How does an antibody grip a protein surface where acidic, basic and aromatic side chains lie close together? Covering an aromatic ring is usually favorable, but covering a charge strips away its water, and the binder has to offer something in return. That is the problem on this face, built mostly of strands, of a transthyretin-like family protein from Trichinellida.

Here is the target: MRFRVFILFTLTIIHTITPSEGRTRCVKAIGKLICKANATHAVDVEIELFDDDGFLNPDDQMGWTTSNDDGTFHVEGCGYDFLSDPDPYLKIWHACGGGSHRYYRTPIQMIFQPEVNDFGEIVLDQE

And here is the starting antibody Fv: VH: EVQLVESGGGLVQPGGSLRLSCAASGFTFSLYIMHWVRQAPGKGLEWVAYINPGDGKTSYADSVKGRFTISADTSKNTAYLQMNSLRAEDTAVYYCARIEVSVPKIFDYWGQGTLVTVSS VL: DIQMTQSPSSLSASVGDRVTITCRASQSIDDRLAWYQQKPGKAPKLLIYSASTLESGVPSRFSGSRSGTDFTLTISSLQPEDFATYYCQQTAIKPFTFGQGTKVEIK

A model of the two together, with the target as the first chain:
């Protein structure tokens, strides 16, 4: 199914305004968590890979992992957006520096398999 | 149809060992974190351990750490709980349950359980 | 460890009654709370997750709510099949602890 396009002779180049078909795209996200206050607070930390579905839908979780003993992580998942590619980002559920657990949310980074989506070093207690 | 079938329970003396199995079918095994939850007779539920078959990461309750080992064989869609140095307080029905990796932390399906009795 | 204090530990009710069960977490768990129903000799069954979201196939007479660290399961009109033990569980911080359970019995 697809769409509706009226490609008339007058719009041979520019008249192809098709609704973007949804795409299933997969992400391999990597990075390293840093907690300056206490390095052990970056170990076994929950990392959630999300698709930012915009205002029309709640964000979908694409994957989940926990950080390694050195703070590194690797999480994979696939997402589907009706109108475009998925908008992947990470949510990190942590208690770096003590206190109650809270989320750290990364910016969206649209890098899909077969490329590696490297979020680099994520400093959980950055000001 | 989703199925989780536990097996390997039985009567064992204190200090003994048992290996429980949780055979899974009807879903993509690598997309689920497999858990063991136990319930002593007449008591409430106690989380025991989990394994993520996708990356092999595990976690254990303090009450079983060092004595129990969770593992998974993705080619057989089966999770295992190796229980060593068993104690009377380990007597319980052991359930396996699943949590979808991509959705937070709900046990949407449980097996029927297998009884472990630790008694002289 | 996060302690989940569930109350009451038991109650007696009649068919058609409104039943309320509460769970208090010893610290903030956001909305990472689930409710389960367990009948004798059976595995627990998921009713509600994320504090208030009804699991597929669960009757609409079940509902969940949150106020801070206080969580409530409500059965609006108790049915014969609802006589069971109910558990809350937090999944915010390992170990993922359960409340001690609430047994709902026929009056």

Every structure and every shift in binding that follows is computed, and none has been checked by experiment. Numbering runs sequentially along each chain, without a standard antibody scheme.

At the outset, heavy-chain I33, V101 and K105 lie against target W64, while light-chain D30 and R32 meet target W93. Light-chain R32 and K94, along with heavy-chain K105, reach the target's acidic group of D44, E46 and E48. This design is the running best as we begin.

## Candidate 1: heavy-chain I33T/S102F

We start with heavy-chain I33T/S102F, in CDR-H1 and CDR-H3, and predicted affinity holds about level. The smaller threonine only grazes target W64, where isoleucine rested against it. At heavy-chain 102, serine's contact with target M62 gives way to phenylalanine's with Q61. The effects may cancel or may both be small, and we keep neither replacement.

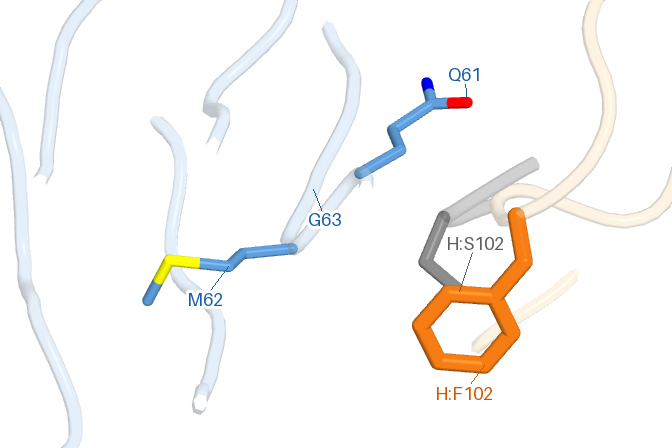
Heavy-chain S102F beside target Q61, M62 and G63, with the old side chain gray, the new one orange and the target's residues blue. Dashes in these pictures mark polar contacts in a single prediction; the text follows the consensus of the predictions, so the two can differ.

## Candidate 2: heavy-chain V103S

With heavy-chain V103S, in CDR-H3, predicted affinity is essentially unchanged. Valine hardly reaches target Q61, whereas serine hydrogen-bonds to it through the binder's backbone. Perhaps that bond only repays the cost of displacing water. The starting design remains the running best.

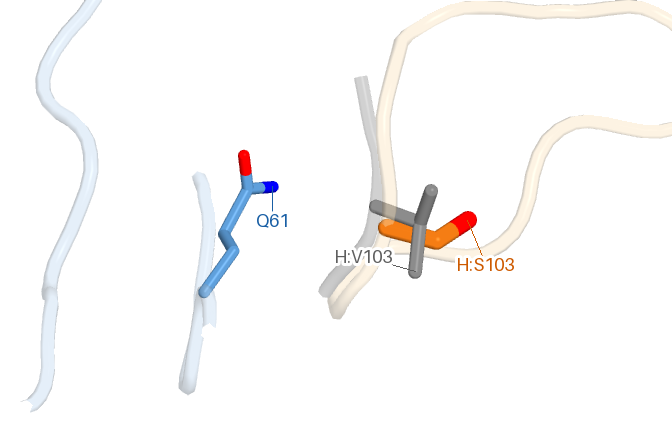
Heavy-chain V103S beside target Q61.

## Candidate 3: light-chain R32N

Moving to CDR-L1, we have light-chain R32N, and predicted affinity falls. Arginine forms salt bridges with target E46 and E48, lies against W93 and hydrogen-bonds to Y103. A short, neutral asparagine probably cannot do all that, although this candidate has no reliable modelled placement to show us. Arginine stays.

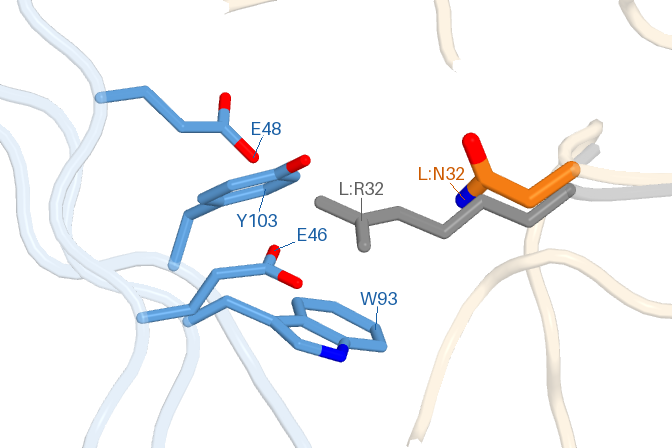
Light-chain R32N, superimposed on the earlier design's pose, with target E46, E48, W93 and Y103.

## Candidate 4: heavy-chain V103G/light-chain R32E

Now take heavy-chain V103G/light-chain R32E: predicted affinity rises sharply. The antibody shifts on the target. Where valine skimmed target Q61, glycine makes a backbone-to-backbone hydrogen bond with M62. Glutamate gives up arginine's links to target E46, E48 and Y103, and pairs with K91 instead. It both rests on and hydrogen-bonds to target W93, though it sits near the like charge of E48.

The changes spread. Heavy-chain I99 now lies against target W64, heavy-chain V101 bonds backbone to backbone with that same residue, and heavy-chain S102 bonds to the backbone of target E76. Light-chain A92 loses its backbone bond to target W93.

Plausibly, glycine lets CDR-H3 approach the strand while glutamate secures the shifted position, but we cannot divide the credit. Both replacements enter the running best.

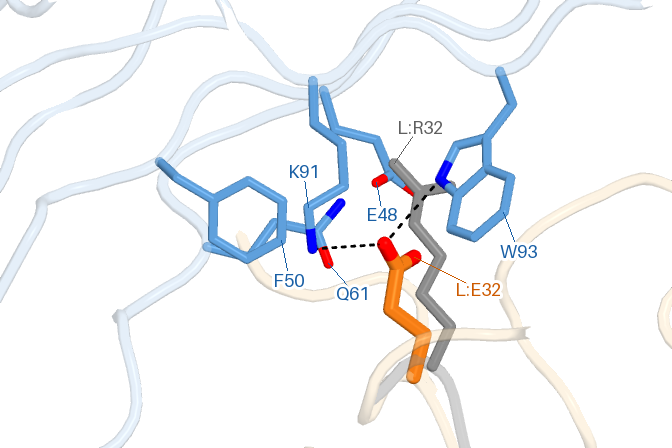
Light-chain R32E, with the old binder superimposed on the new pose, among target E48, F50, Q61, K91 and W93.

## Candidate 5: light-chain F96Y

Light-chain F96Y adds a hydroxyl in CDR-L3, and predicted affinity falls. Phenylalanine sits against target W64. Tyrosine instead contacts and hydrogen-bonds to target E46, which also gains a bond from the backbone of light-chain K94. Apparently these polar gains are worth less than the aromatic contact they replace, so we keep phenylalanine.

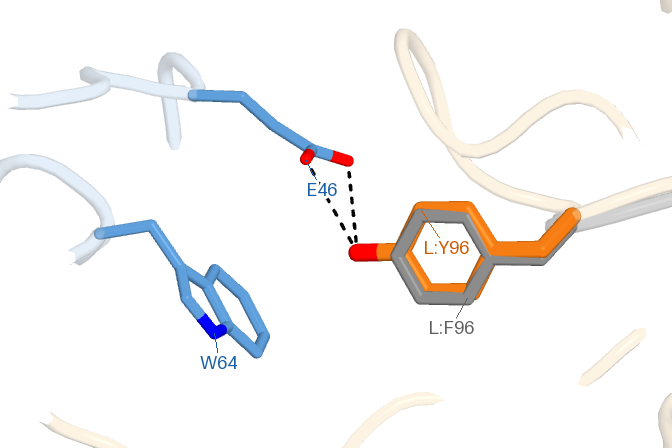
Light-chain F96Y with target E46 and W64.

## Candidate 6: light-chain D31A

Predicted affinity scarcely moves with light-chain D31A, in CDR-L1. Aspartate only brushes target P58 and K91, and alanine makes no lasting contact. This acid seems to contribute little despite the nearby lysine. The running best is unchanged.

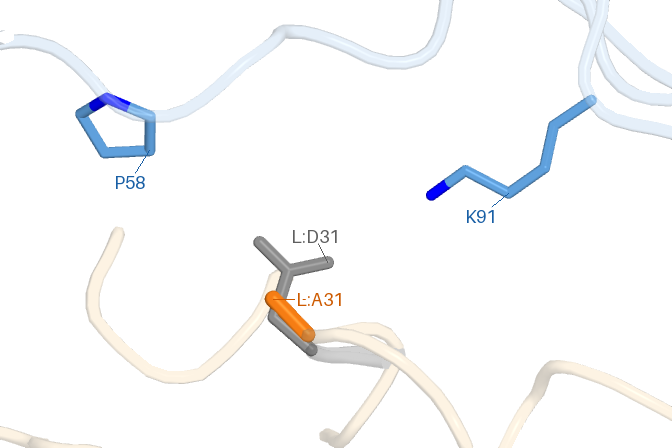
Light-chain D31A near target P58 and K91.

## Candidate 7: light-chain S52M

In CDR-L2, light-chain S52M leaves predicted affinity about where it was. Serine and methionine alike make only glancing contact with target P58, which suggests that a longer hydrophobic side chain finds little to cover here. We do not carry it forward.

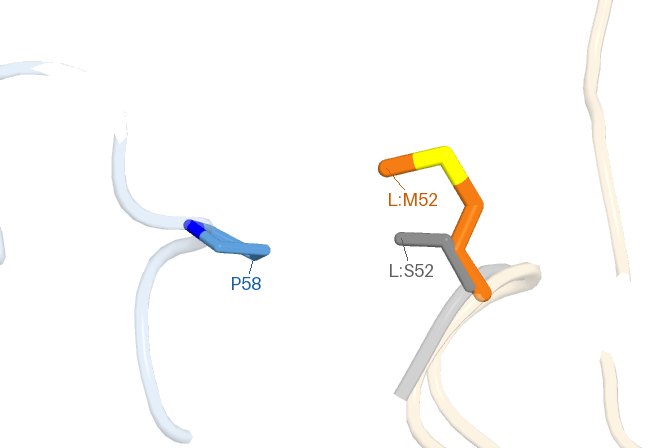
Light-chain S52M near target P58.

## Candidate 8: light-chain S28N/K94D

Next comes light-chain S28N/K94D, spanning CDR-L1 and CDR-L3, and predicted affinity falls steeply. In the running best, the serine is at the fringe of target W93, while the lysine forms salt bridges with D44 and E46. The candidate cannot be placed with confidence. Putting an acid opposite those acids is the likely cause, but the pair does not isolate it. Both replacements are dropped.

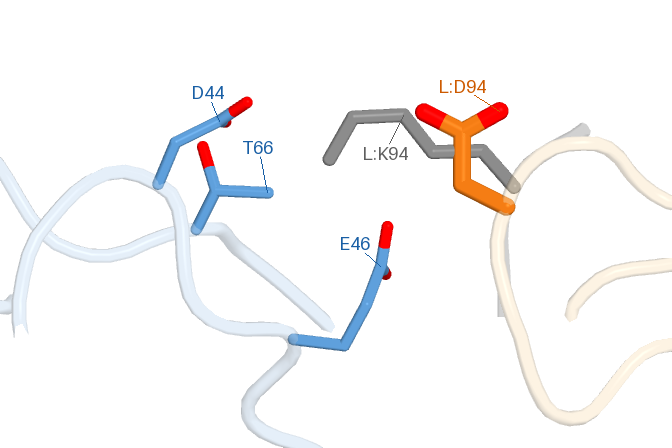
Light-chain K94D, overlaid on the earlier design's pose, with target D44, E46 and T66.

## Candidate 9: heavy-chain P104M

Back in CDR-H3, with heavy-chain P104M, predicted affinity falls. Methionine settles against target Q61, which proline hardly reaches, but neighboring heavy-chain K105 loses its packing against target E48. Proline restricts the backbone, so its value may lie in shaping the loop for its neighbors. We retain it.

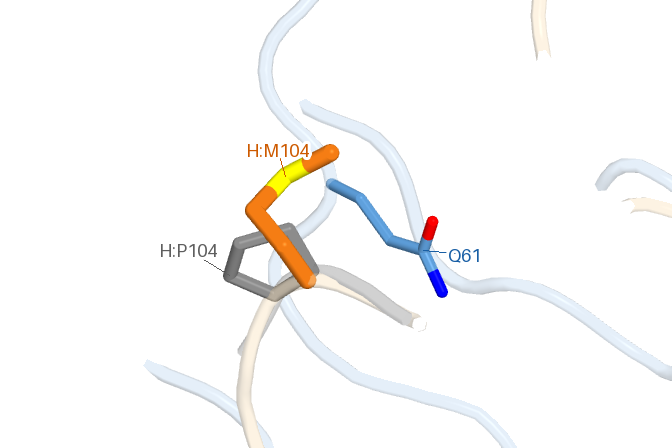
Heavy-chain P104M beside target Q61.

## Candidate 10: light-chain K94R

Light-chain K94R exchanges one base for another in CDR-L3, and predicted affinity rises. Arginine preserves the salt bridges to target D44 and E46. It also hydrogen-bonds to the backbone of D44, lies against E46 and bonds to E46 through its own backbone. Its broad guanidinium group, rich in hydrogen-bond donors, probably suits these clustered acids better than lysine's amine does. This becomes the running best.

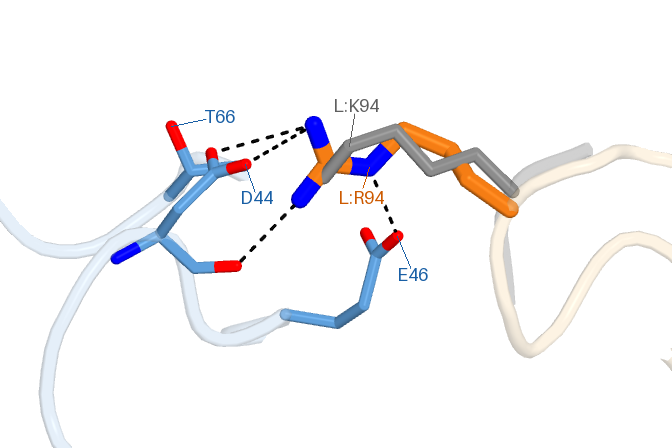
Light-chain K94R with target D44, E46 and T66.

## Candidate 11: light-chain D30A/E32D

When light-chain D30A/E32D shortens two CDR-L1 side chains, predicted affinity falls. Alanine still rests on target W93 and Y103, but neither position now pairs with target K91. The new aspartate keeps the hydrogen bond to target W93, loses the packing against it and remains close to the negative E48. It seems the repulsion survives while much of the attraction goes, though we cannot say which replacement costs more. Neither is kept.

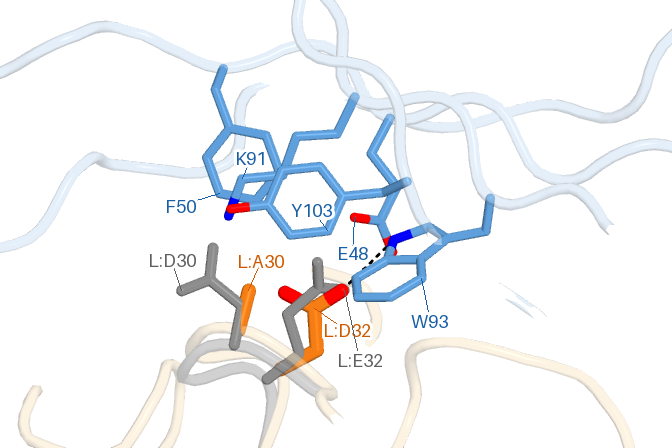
Light-chain D30A/E32D with target E48, F50, K91, W93 and Y103.

## Candidate 12: light-chain E32I

What about a hydrophobic side chain, as in light-chain E32I? Predicted affinity falls. Isoleucine finds target F50 and removes the like charge beside E48, but it forfeits the salt bridge to K91 and the contacts with W93. Heavy-chain V101 also loses its backbone bond to target W64. Glutamate's partners appear to outweigh its awkward neighbor, and it stays.

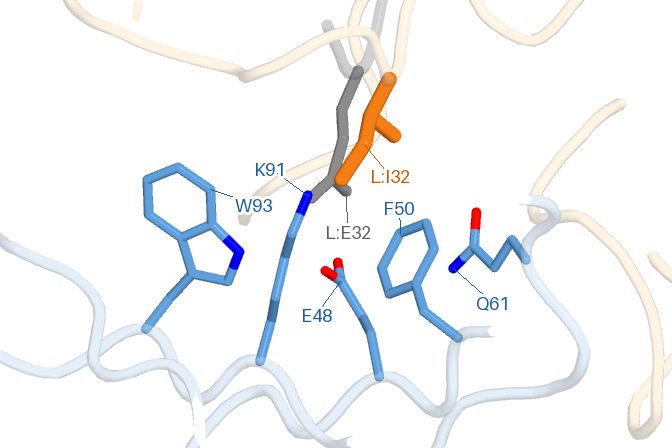
Light-chain E32I among target E48, F50, Q61, K91 and W93.

## Candidate 13: heavy-chain G103Y

Heavy-chain G103Y brings a ring into CDR-H3, and predicted affinity falls a long way. Glycine bonds backbone to backbone with target M62; for tyrosine, no trustworthy arrangement emerges. A reasonable inference is that this close approach leaves no room for bulk, whereas the starting pose could accommodate valine or serine. We keep glycine.

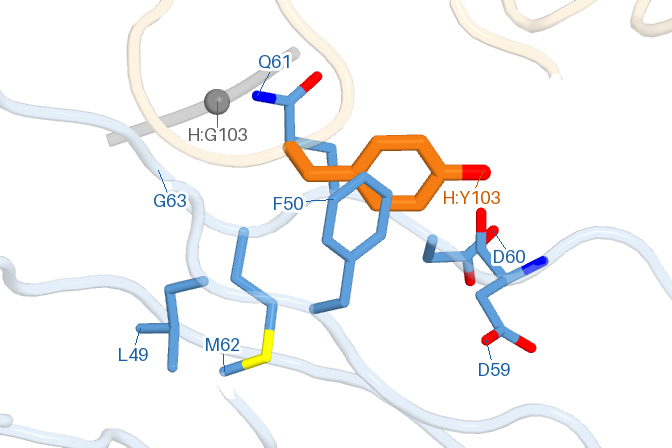
Heavy-chain G103Y, superimposed on the earlier design's pose, with target L49, F50 and D59 through G63.

## Candidate 14: light-chain D30Q

With light-chain D30Q, in CDR-L1, predicted affinity falls sharply. Aspartate pairs with target K91 and lies against W93 and Y103. Glutamine is neutral and longer, so both lost charge and poor fit could matter, but the modelled complex is too uncertain to tell us. The running best keeps aspartate.

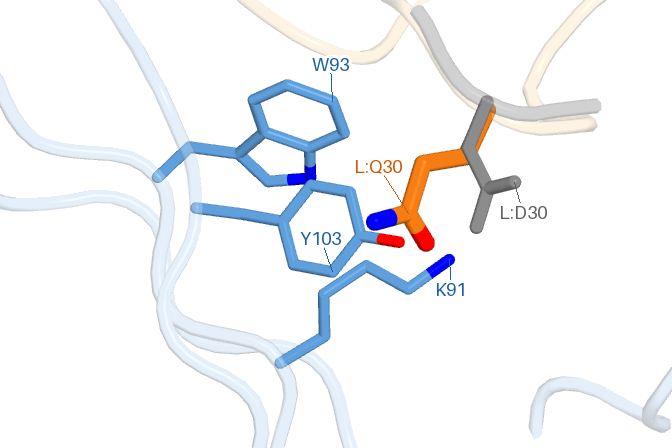
Light-chain D30Q, overlaid on the earlier design's pose, with target K91, W93 and Y103.

## Candidate 15: heavy-chain P104V/light-chain R94P

Heavy-chain P104V/light-chain R94P removes a proline from CDR-H3 and adds one to CDR-L3, and predicted affinity falls heavily. The original proline only skims target Q61, while the arginine is closely engaged with D44 and E46. We have no dependable structure for the candidate. Proline offers neither arginine's charge nor a backbone NH, which could explain the loss, though the heavy-chain replacement may contribute. Both are set aside.

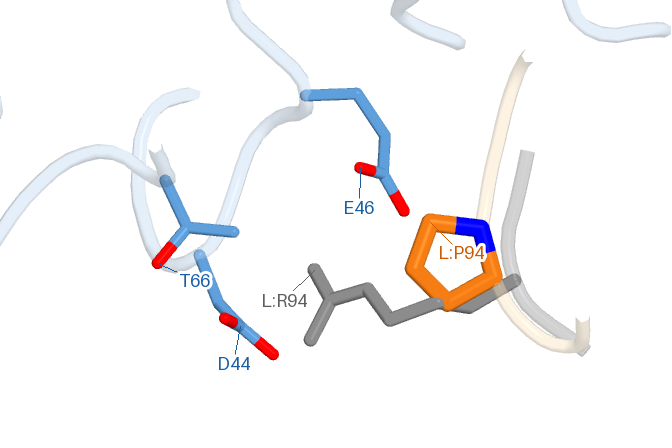
Light-chain R94P, superimposed on the earlier design's pose, with target D44, E46 and T66.

## Candidate 16: heavy-chain Y50D

In CDR-H2 we have heavy-chain Y50D, and predicted affinity falls by a wide margin. Tyrosine lies against target W64, while aspartate holds no stable contact. Light-chain R94 now leans on target W64 and loses its salt bridge and hydrogen bond to D44. Removing the ring thus appears to disturb both chains' hold on the target. Tyrosine stays.

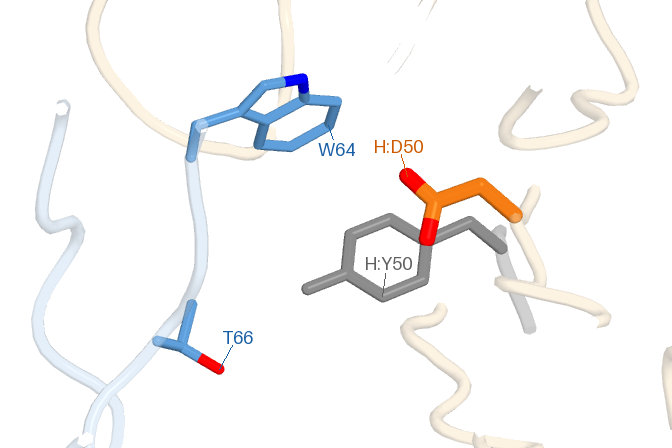
Heavy-chain Y50D with target W64 and T66.

## Candidate 17: heavy-chain I33T

Heavy-chain I33T returns on its own, and predicted affinity rises. Threonine rests against target W64, as isoleucine does, and heavy-chain E100 gains a backbone hydrogen bond to that tryptophan. The smaller side chain may let CDR-H3 settle closer. In candidate 1, this replacement came with heavy-chain S102F and preceded the shift in pose, and either difference could explain the level result there. This time we keep it.

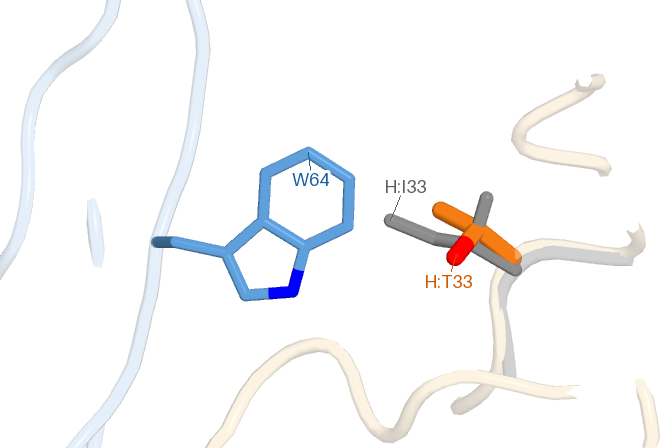
Heavy-chain I33T beside target W64.

## The resulting design

Candidate 17 is the best overall, carrying heavy-chain I33T/V103G and light-chain R32E/K94R. Its predicted affinity is far above that of the start, and its interface is modelled with confidence.

Here is its sequence: VH: EVQLVESGGGLVQPGGSLRLSCAASGFTFSLYTMHWVRQAPGKGLEWVAYINPGDGKTSYADSVKGRFTISADTSKNTAYLQMNSLRAEDTAVYYCARIEVSGPKIFDYWGQGTLVTVSS VL: DIQMTQSPSSLSASVGDRVTITCRASQSIDDELAWYQQKPGKAPKLLIYSASTLESGVPSRFSGSRSGTDFTLTISSLQPEDFATYYCQQTAIRPFTFGQGTKVEIK

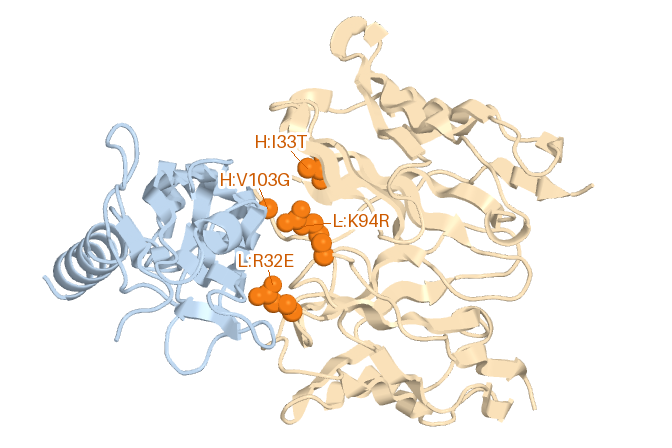
The whole final complex, with the target pale blue, the binder pale orange and the side chains that differ from the start as orange spheres.

So what does this target want? Around target W64, the predictions favor aromatic rings at heavy-chain Y50 and light-chain F96, with a compact threonine at heavy-chain 33. Along the target strand from Q61 to W64, they favor a CDR-H3 that bonds through its backbone, with glycine at heavy-chain 103 and proline at 104. Heavy-chain K57 and K105 supply further polar contacts, though neither was varied.

For charge, the predictions favor matching each patch separately. Arginine at light-chain 94 suits target D44 and E46, while aspartate at light-chain 30 and the longer glutamate at 32 suit target K91 and W93. The replacements at the periphery, at light-chain 31 and 52, make little predicted difference.

On this computed evidence, avoid a bulky ring at heavy-chain 103, an acid at heavy-chain 50, a hydroxyl on the ring at light-chain 96, neutralizing the acids that pair with target K91, and probably any loss of positive charge at light-chain 94.